The starting design was an 81-residue helical minibinder set against a bacterial methylated-DNA--[protein]-cysteine S-methyltransferase, a DNA repair protein.

Target sequence: MKEKSPTAERSPRWQAIYEVVARIPYGRVATYGQVAALAGYPGRARQVGYALAGMPEDLDLPWHRVINAQGEVSPRTWTKIHEFQQVLLEREGIVFKGVRLDLKCYRWEPEDS

Starting binder sequence: VDEDDDREFDASVLFILRRARAEARRPGGLTTQEVAERLIAEASREDAERMLPQAEELVEVYGEEGEIFRRLVAVLRRRLA

Predicted complex (target, then binder):
């Protein structure tokens, strides 16, 4: 019994969000609102956050590539959150100016939205 | 656009949960709740006060599948008691 995910079958919204997050390319980012819109739920940026909070660890999706609309990883919470997620993005070649990255340079632009 | 507001919720609770789950996988036997309690004890009280309503929302969002979020709420309430 290694299956523990009847939740994934009962939550097609989460599955749609996870499929979008899985598509964010290395070295690119998407905002929470962008992921929501691409998943079919425009205006539901918080739903993306809820889905990532409950994401099974064994999915191993690039949650670190999802950032806020200001280009920040989350500057108003623990500084360790900034360090951890920002380091992961910097390893992918993304350059931060202080706590912000330039979304014009790094935002994922999928062609078949 | 006007509902694209993720700054108040997602980073703190997401980080705590991601780290607590990762730590709980280590040999050495701490549960996710034990790790989450330690991480929350290290947080400022202001951060814990900010996290509690977010965790409470997750309990409602996940319903019967939200046992980890109910545990998180319990830990936060004890931290803030």

The binder sat mainly on its first and third helices. From the first, Leu14 and Leu17 met target Leu52 and Ala53, Phe15 lay against target Trp78, Ile81 and Phe84, and Arg21 reached the target loop around Glu57. From the third, Leu58, Val61 and Tyr62 covered the patch around target Trp14 and Tyr50. All structures here were modelled, and every statement about binding is a prediction drawn from them rather than a measurement. Each mutant was built on and compared with the reference, the best design up to that point.

## Mutant 1: position 15

Valine went in place of Phe15, whose ring had rested on target Trp78, Ile81 and Phe84. The mutant was predicted to bind more tightly and became the reference. Val15 contacted target Ile81 and His82, and the binder shifted: Ser12 hydrogen-bonded to target His82, Asp6 met target Ala45, and Phe9 traded target Tyr50 for Arg46. A smaller aliphatic side chain may have let the helix settle more comfortably.

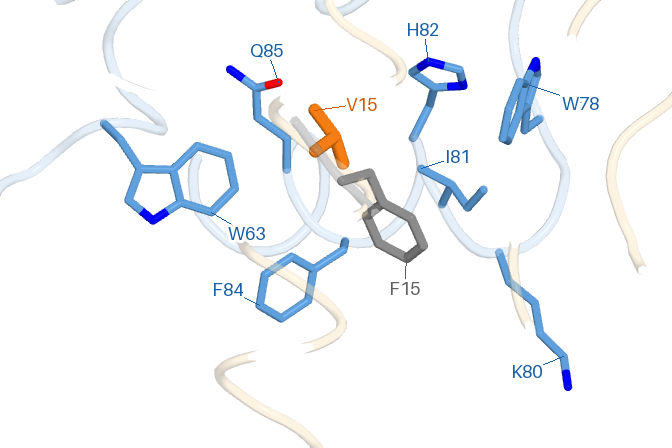
Valine (orange) in place of Phe15 (gray), with target residues in blue, including Trp78, Ile81, His82 and Phe84. Only one of the repeated predictions is pictured each time, with dashes for its possible hydrogen bonds; the text counts only contacts that most of the models share.

## Mutant 2: positions 58 and 62

This mutant had methionine in place of Leu58 and aspartate in place of Tyr62. Leu58 had touched target Tyr50 and Ala53. Tyr62 had lain against target Trp14 and Gly54, hydrogen-bonding to Trp14 and the target backbone. Binding was predicted to be weaker. Met58 reached target Trp14 and Tyr50, but Asp62 made no lasting contact. Losing the ring was the likelier cause, although the mutations were not separated.

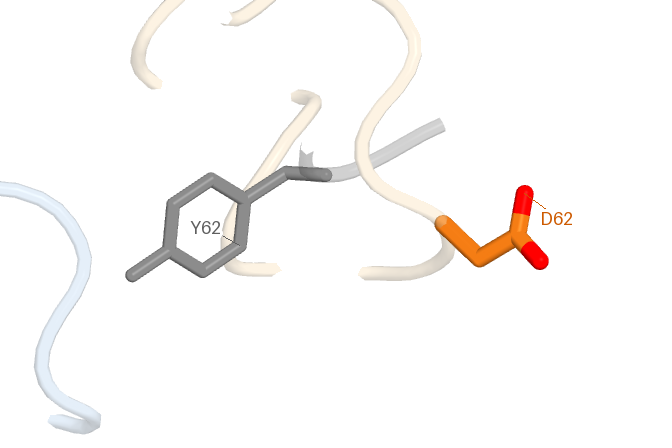
Aspartate in place of Tyr62, with the old binder laid onto the new pose and no target residue near enough to draw.

## Mutant 3: positions 11 and 18

Proline was put in place of Ala11, a loop residue that had grazed target Tyr32 and Val73, and glutamine in place of Arg18, which had leaned on target Trp63. The result was predicted to bind more tightly, and both mutations were carried forward. Pro11 met target Ser74, while Gln18 stayed on target Trp63 and hydrogen-bonded to the backbone of target Leu52. A stiffer loop, a neutral amide better suited to nonpolar surroundings, or both could have helped.

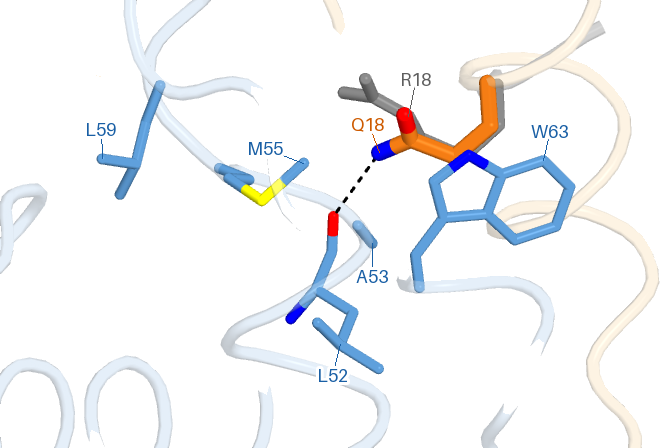
Glutamine in place of Arg18, near target Leu52, Met55 and Trp63.

## Mutant 4: positions 5 and 62

Serine in place of Asp5 came with tryptophan in place of Tyr62. Asp5 had only brushed target Arg46, whereas Tyr62 had packed and hydrogen-bonded among target Trp14, Tyr50 and Gly54. Predicted binding was about the same, so the reference stood. Ser5 remained peripheral. Trp62 lost the hydrogen bond to target Trp14 but covered that residue, Ala51 and Gly54, and still bonded to the backbone of target Tyr50. One aromatic ring apparently stood in for another.

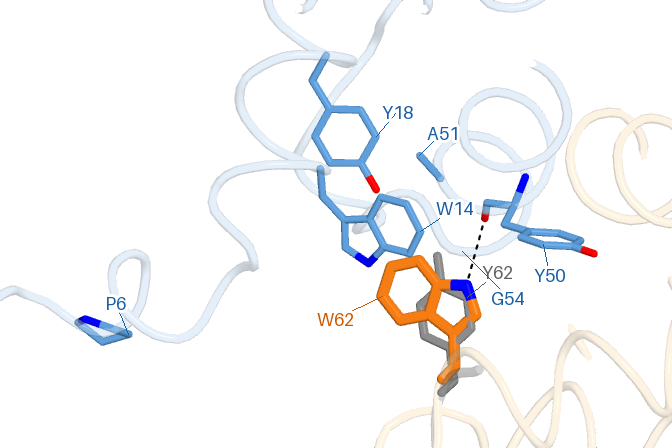
Tryptophan in place of Tyr62, beside target Trp14, Tyr50, Ala51 and Gly54.

## Mutant 5: positions 3 and 8

The binder's N-terminal loop received arginine in place of Glu3 and aspartate in place of Glu8. Glu3 had skimmed target Gly43 and Arg44, and Glu8 target Arg46. The mutant was predicted to bind about as tightly and was not kept. Arg3 grazed target Gln70, and Asp8 found no stable partner. These positions were probably too loosely engaged for either change to register.

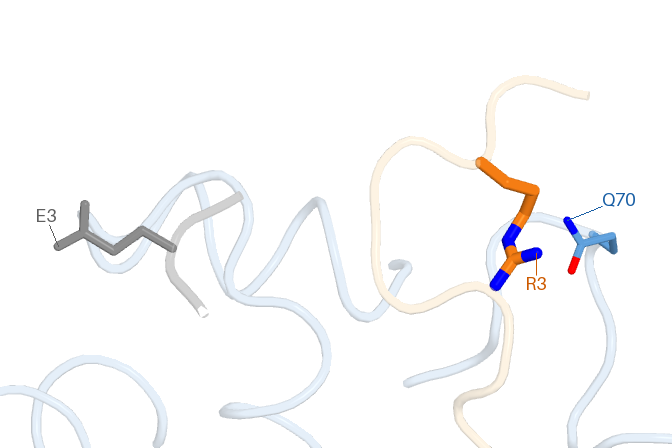
Arginine in place of Glu3 near target Gln70, with the old binder laid onto the new pose.

## Mutant 6: position 25

Histidine was tried in place of Arg25, a first-helix residue salt-bridged to target Asp60. Predicted binding hardly moved, and the reference stayed. His25 had no persistent contact, while binder Glu46 gained a hydrogen bond to target Thr77. The bridge may have been worth little, as is common where water competes for the charges.

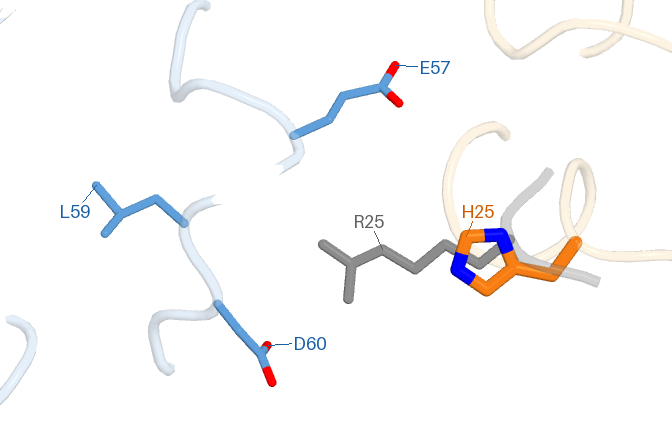
Histidine in place of Arg25, with target Glu57, Leu59 and Asp60.

## Mutant 7: positions 11 and 62

Isoleucine went in place of Pro11, which had touched target Ser74, and asparagine in place of Tyr62, the ring against target Trp14, Tyr50 and Gly54. This mutant was predicted to bind more weakly. The binder shifted, bringing Ile11 onto target Gly49 and Tyr50, and Asn62 was left without a steady contact. Binder Gln18 and Glu57 lost hydrogen bonds, though Phe9 and Asp10 gained others. The missing ring was again a plausible cause, but removing the proline may also have mattered.

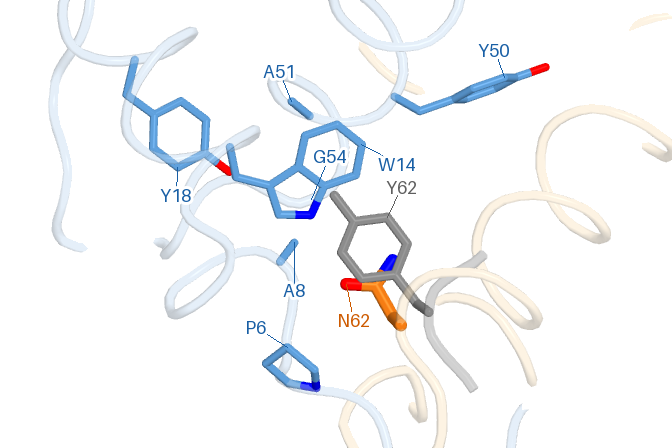
Asparagine in place of Tyr62, with target Trp14, Tyr50 and Gly54.

## Mutant 8: positions 16 and 41

The mutations were leucine in place of Ile16, which had rested on target Ile81, and glutamate in place of Ala41, a second-helix residue off the interface. The mutant was predicted to bind more tightly and became the reference. Leu16 only grazed target Ile81, Glu41 made no regular contact, and binder Arg21 lost its hydrogen bond to the backbone of target Met55. The contacts did not explain the gain.

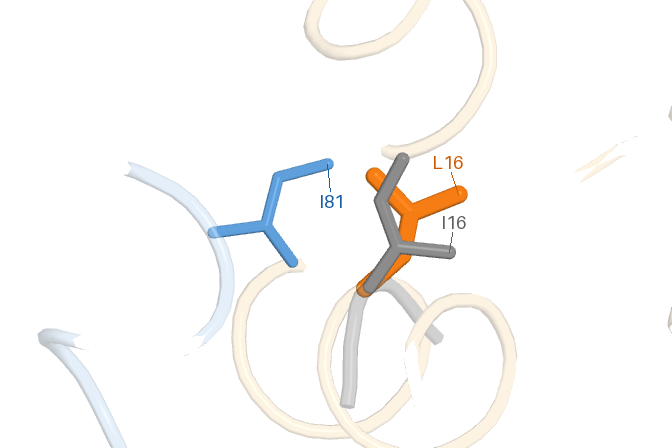
Leucine in place of Ile16, next to target Ile81.

## Mutant 9: positions 54 and 68

Leucine in place of Gln54 and valine in place of Ile68 altered the third and fourth helices, at sites with no sustained target contact. Predicted binding was essentially unchanged, and neither was kept. The new side chains did not engage the target either, which probably accounted for the lack of effect.

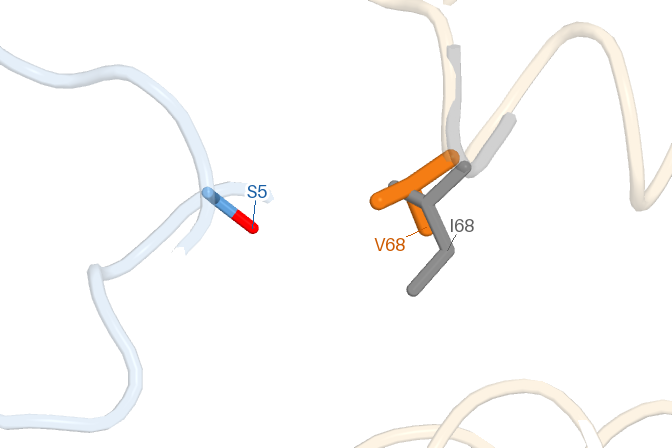
Valine in place of Ile68, with target Ser5.

## Mutant 10: position 47

Serine was put in place of Asp47, which had hydrogen-bonded to target Thr79 and lain against it and Ile81. The mutant was predicted to bind much like the reference, which was retained. Ser47 scarcely reached either residue, while binder Leu16 closed onto target Ile81. The hydrogen bond was apparently dispensable, or the new packing offset its loss.

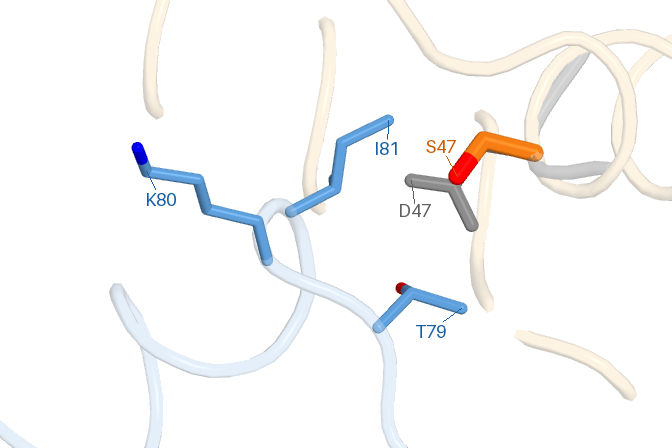
Serine in place of Asp47, near target Thr79, Lys80 and Ile81.

## Mutant 11: positions 3 and 7

This mutant carried glutamine in place of Glu3, which had brushed target Gly43, and tryptophan in place of Arg7, which had no fixed target partner. It was predicted to bind more weakly. Gln3 was unengaged, but Trp7 spread over target Tyr32, Ala45 and Arg46, and binder Phe9 lost its contact with that arginine. The new ring may have competed with Phe9 for a surface already occupied, though the charges removed could also have contributed.

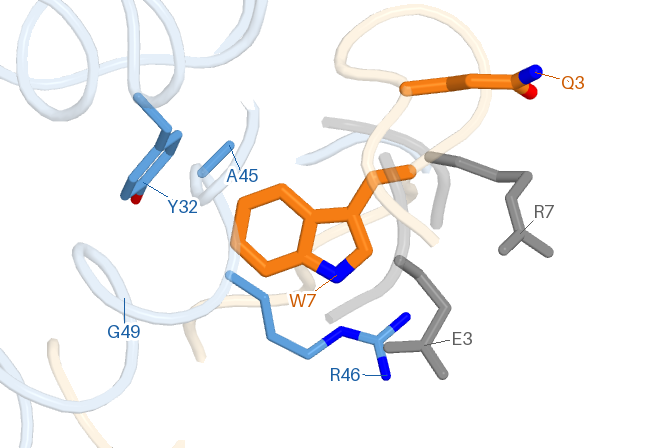
Tryptophan in place of Arg7 and glutamine in place of Glu3, with target Tyr32, Ala45, Arg46 and Gly49.

## Mutant 12: positions 8 and 57

Aspartate went in place of Glu8, which had grazed target Arg46, and arginine in place of binder Glu57, which had salt-bridged to target Arg46 and hydrogen-bonded to target Tyr50. Predicted binding held level, so the reference remained. Asp8 still grazed the arginine, and Arg57 lay against target Tyr50 with neither polar link. Tolerance of a charge reversal suggested that those links added little.

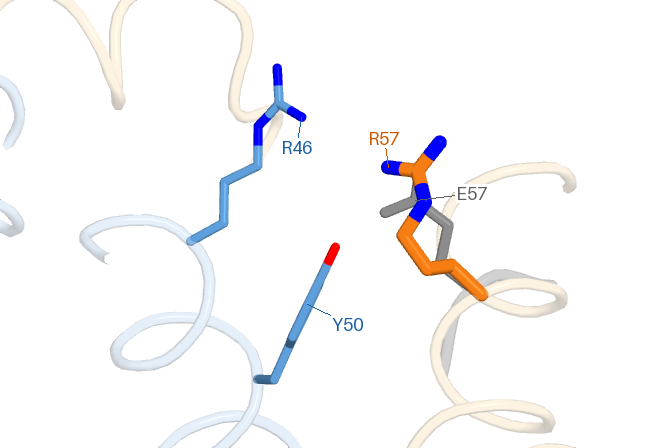
Arginine in place of binder Glu57, beside target Arg46 and Tyr50.

## Mutant 13: positions 18 and 19

Glycine in place of Gln18 was paired with leucine in place of Arg19. Gln18 had packed against and hydrogen-bonded to target Trp63, and Arg19 had touched target Phe84. Weaker binding was predicted. Leu19 kept the contact with Phe84, but Gly18 hardly reached the target, and binder Arg21 lost its hydrogen bonds to the backbone of target Pro56, Glu57 and Leu59. Glycine plausibly left a gap and loosened the helix, although it was not tested alone.

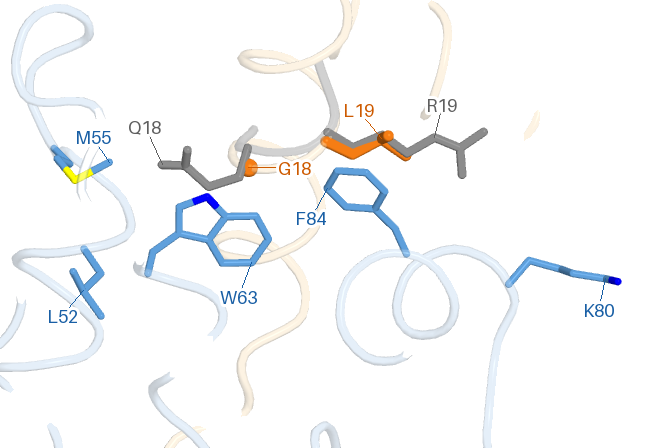
Glycine in place of Gln18 and leucine in place of Arg19, with target Leu52, Trp63 and Phe84.

## Mutant 14: position 21

Leucine was tried in place of Arg21, which had hydrogen-bonded to the backbone of target Pro56, Glu57 and Leu59. The mutant was predicted to bind about equally well and was not adopted. Leu21 rested on target Glu57 without those bonds, while binder Phe9, Leu14 and Leu16 picked up packing contacts. Either these compensated, or the bonds had gained little over bonding to water.

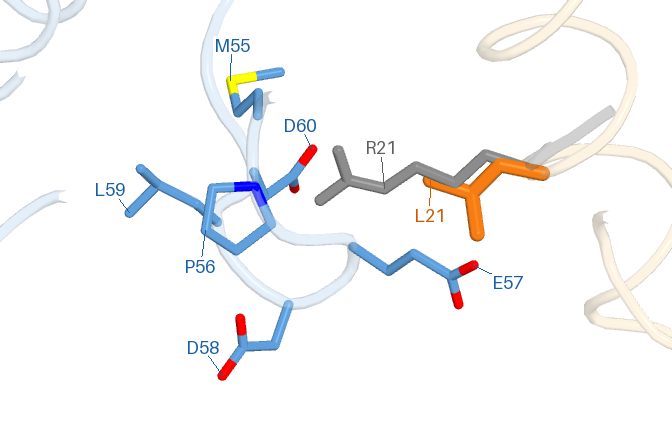
Leucine in place of Arg21, along the target loop from Met55 to Asp60.

## Mutant 15: position 14

Tryptophan went in place of binder Leu14, which had sat against target Leu52 and Ala53. This mutant was predicted to bind far more weakly. The new ring hydrogen-bonded to target Tyr32 and touched it along with target Gly49, Leu52, Ala53 and Trp63, but binder Arg21 lost its backbone hydrogen bonds. Since mutant 14 had tolerated that loss, the likelier cause was crowding at a site sized for leucine.

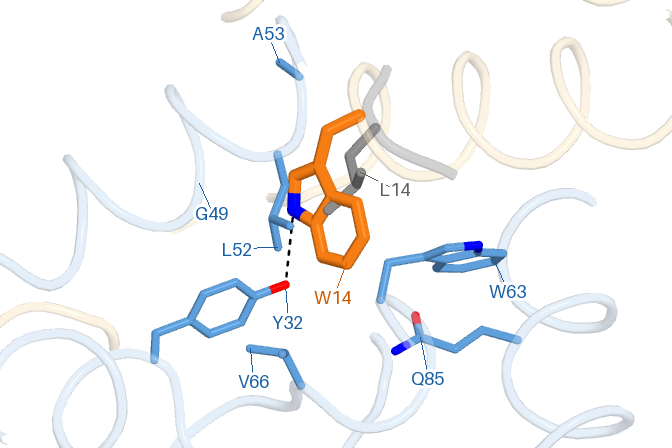
Tryptophan in place of binder Leu14, among target Tyr32, Gly49, Leu52, Ala53 and Trp63.

## Mutant 16: position 62

Tryptophan in place of Tyr62 was now tested alone. The tyrosine had covered target Trp14 and Gly54, hydrogen-bonding to Trp14 and the backbone of target Tyr50. No appreciable change in binding was predicted, and tyrosine stayed. Trp62 kept the backbone bond and lay against target Trp14, Tyr50, Ala51 and Gly54. This suggested that a large ring mattered more than the hydrogen bond to target Trp14.

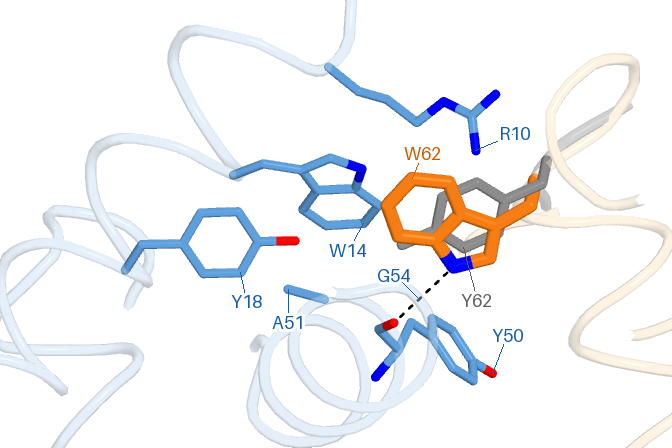
Tryptophan in place of Tyr62, with target Arg10, Trp14, Tyr50, Ala51 and Gly54.

## Mutant 17: positions 3 and 18

Tyrosine was put in place of Glu3, which had skimmed target Gly43, and isoleucine in place of Gln18, the hydrogen-bond partner of target Trp63. The mutant was predicted to bind more weakly. Tyr3 made no lasting contact, and Ile18 touched target Trp63, His64, Phe84 and Gln85 but could not supply the hydrogen bond. As in mutant 13, loss of the amide was a likely but unisolated cause.

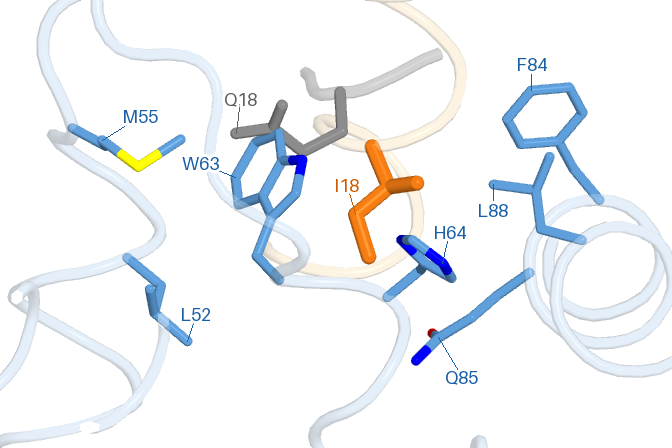
Isoleucine in place of Gln18, among target Trp63, His64, Phe84 and Gln85.

## Mutant 18: position 15

Leucine went in place of Val15, which by then nestled among target Trp63, Ile81, His82 and Phe84. Predicted binding was comparable, and valine was retained. Leu15 contacted target Trp63 and Gln85, and binder Leu14 also reached that tryptophan. The site seemed to accept either aliphatic side chain.

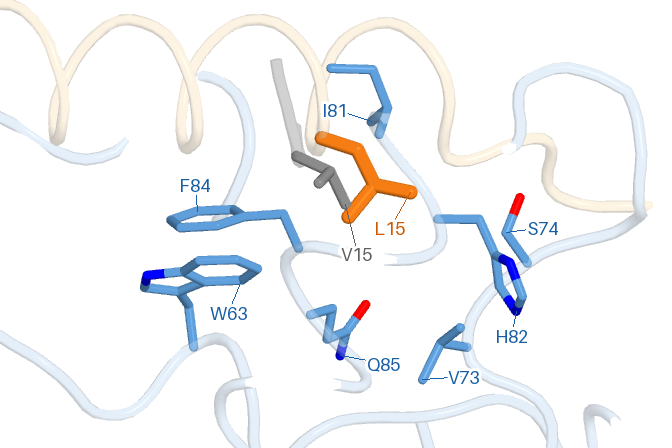
Leucine in place of Val15, with target Trp63, Ile81, His82, Phe84 and Gln85.

## The final design

The best design was mutant 8, predicted to bind far more tightly than the start. It carried valine in place of Phe15, proline in place of Ala11, glutamine in place of Arg18, leucine in place of Ile16 and glutamate in place of Ala41.

Final binder sequence: VDEDDDREFDPSVLVLLQRARAEARRPGGLTTQEVAERLIEEASREDAERMLPQAEELVEVYGEEGEIFRRLVAVLRRRLA

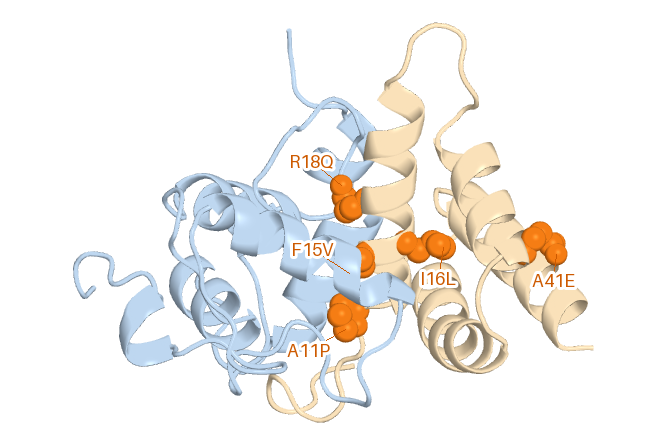
The final complex, with the target pale blue, the binder pale orange and side chains that differ from the start as orange spheres.

On the binder's first helix, the predictions favored modest aliphatic side chains: leucine at 14 against target Leu52 and Ala53, and valine or leucine at 15 near target Trp63. They also favored glutamine at 18, able both to pack and to hydrogen-bond there, although that evidence came only from paired mutations, as did the support for Pro11, Leu16 and Glu41. On the third helix they favored tyrosine or tryptophan at 62, which joined Leu58 and Val61 in covering target Trp14, Tyr50 and Gly54. The polar links from binder positions 21, 25, 47 and 57 could each be given up at little predicted cost.

The predictions argued most strongly against tryptophan at binder position 14. With the caution due to paired mutations, they also disfavored short polar residues at 62, glycine or isoleucine at 18, and tryptophan at 7. Overall, they favored side chains that fitted their sites in size and polarity over ones that simply touched more of the target.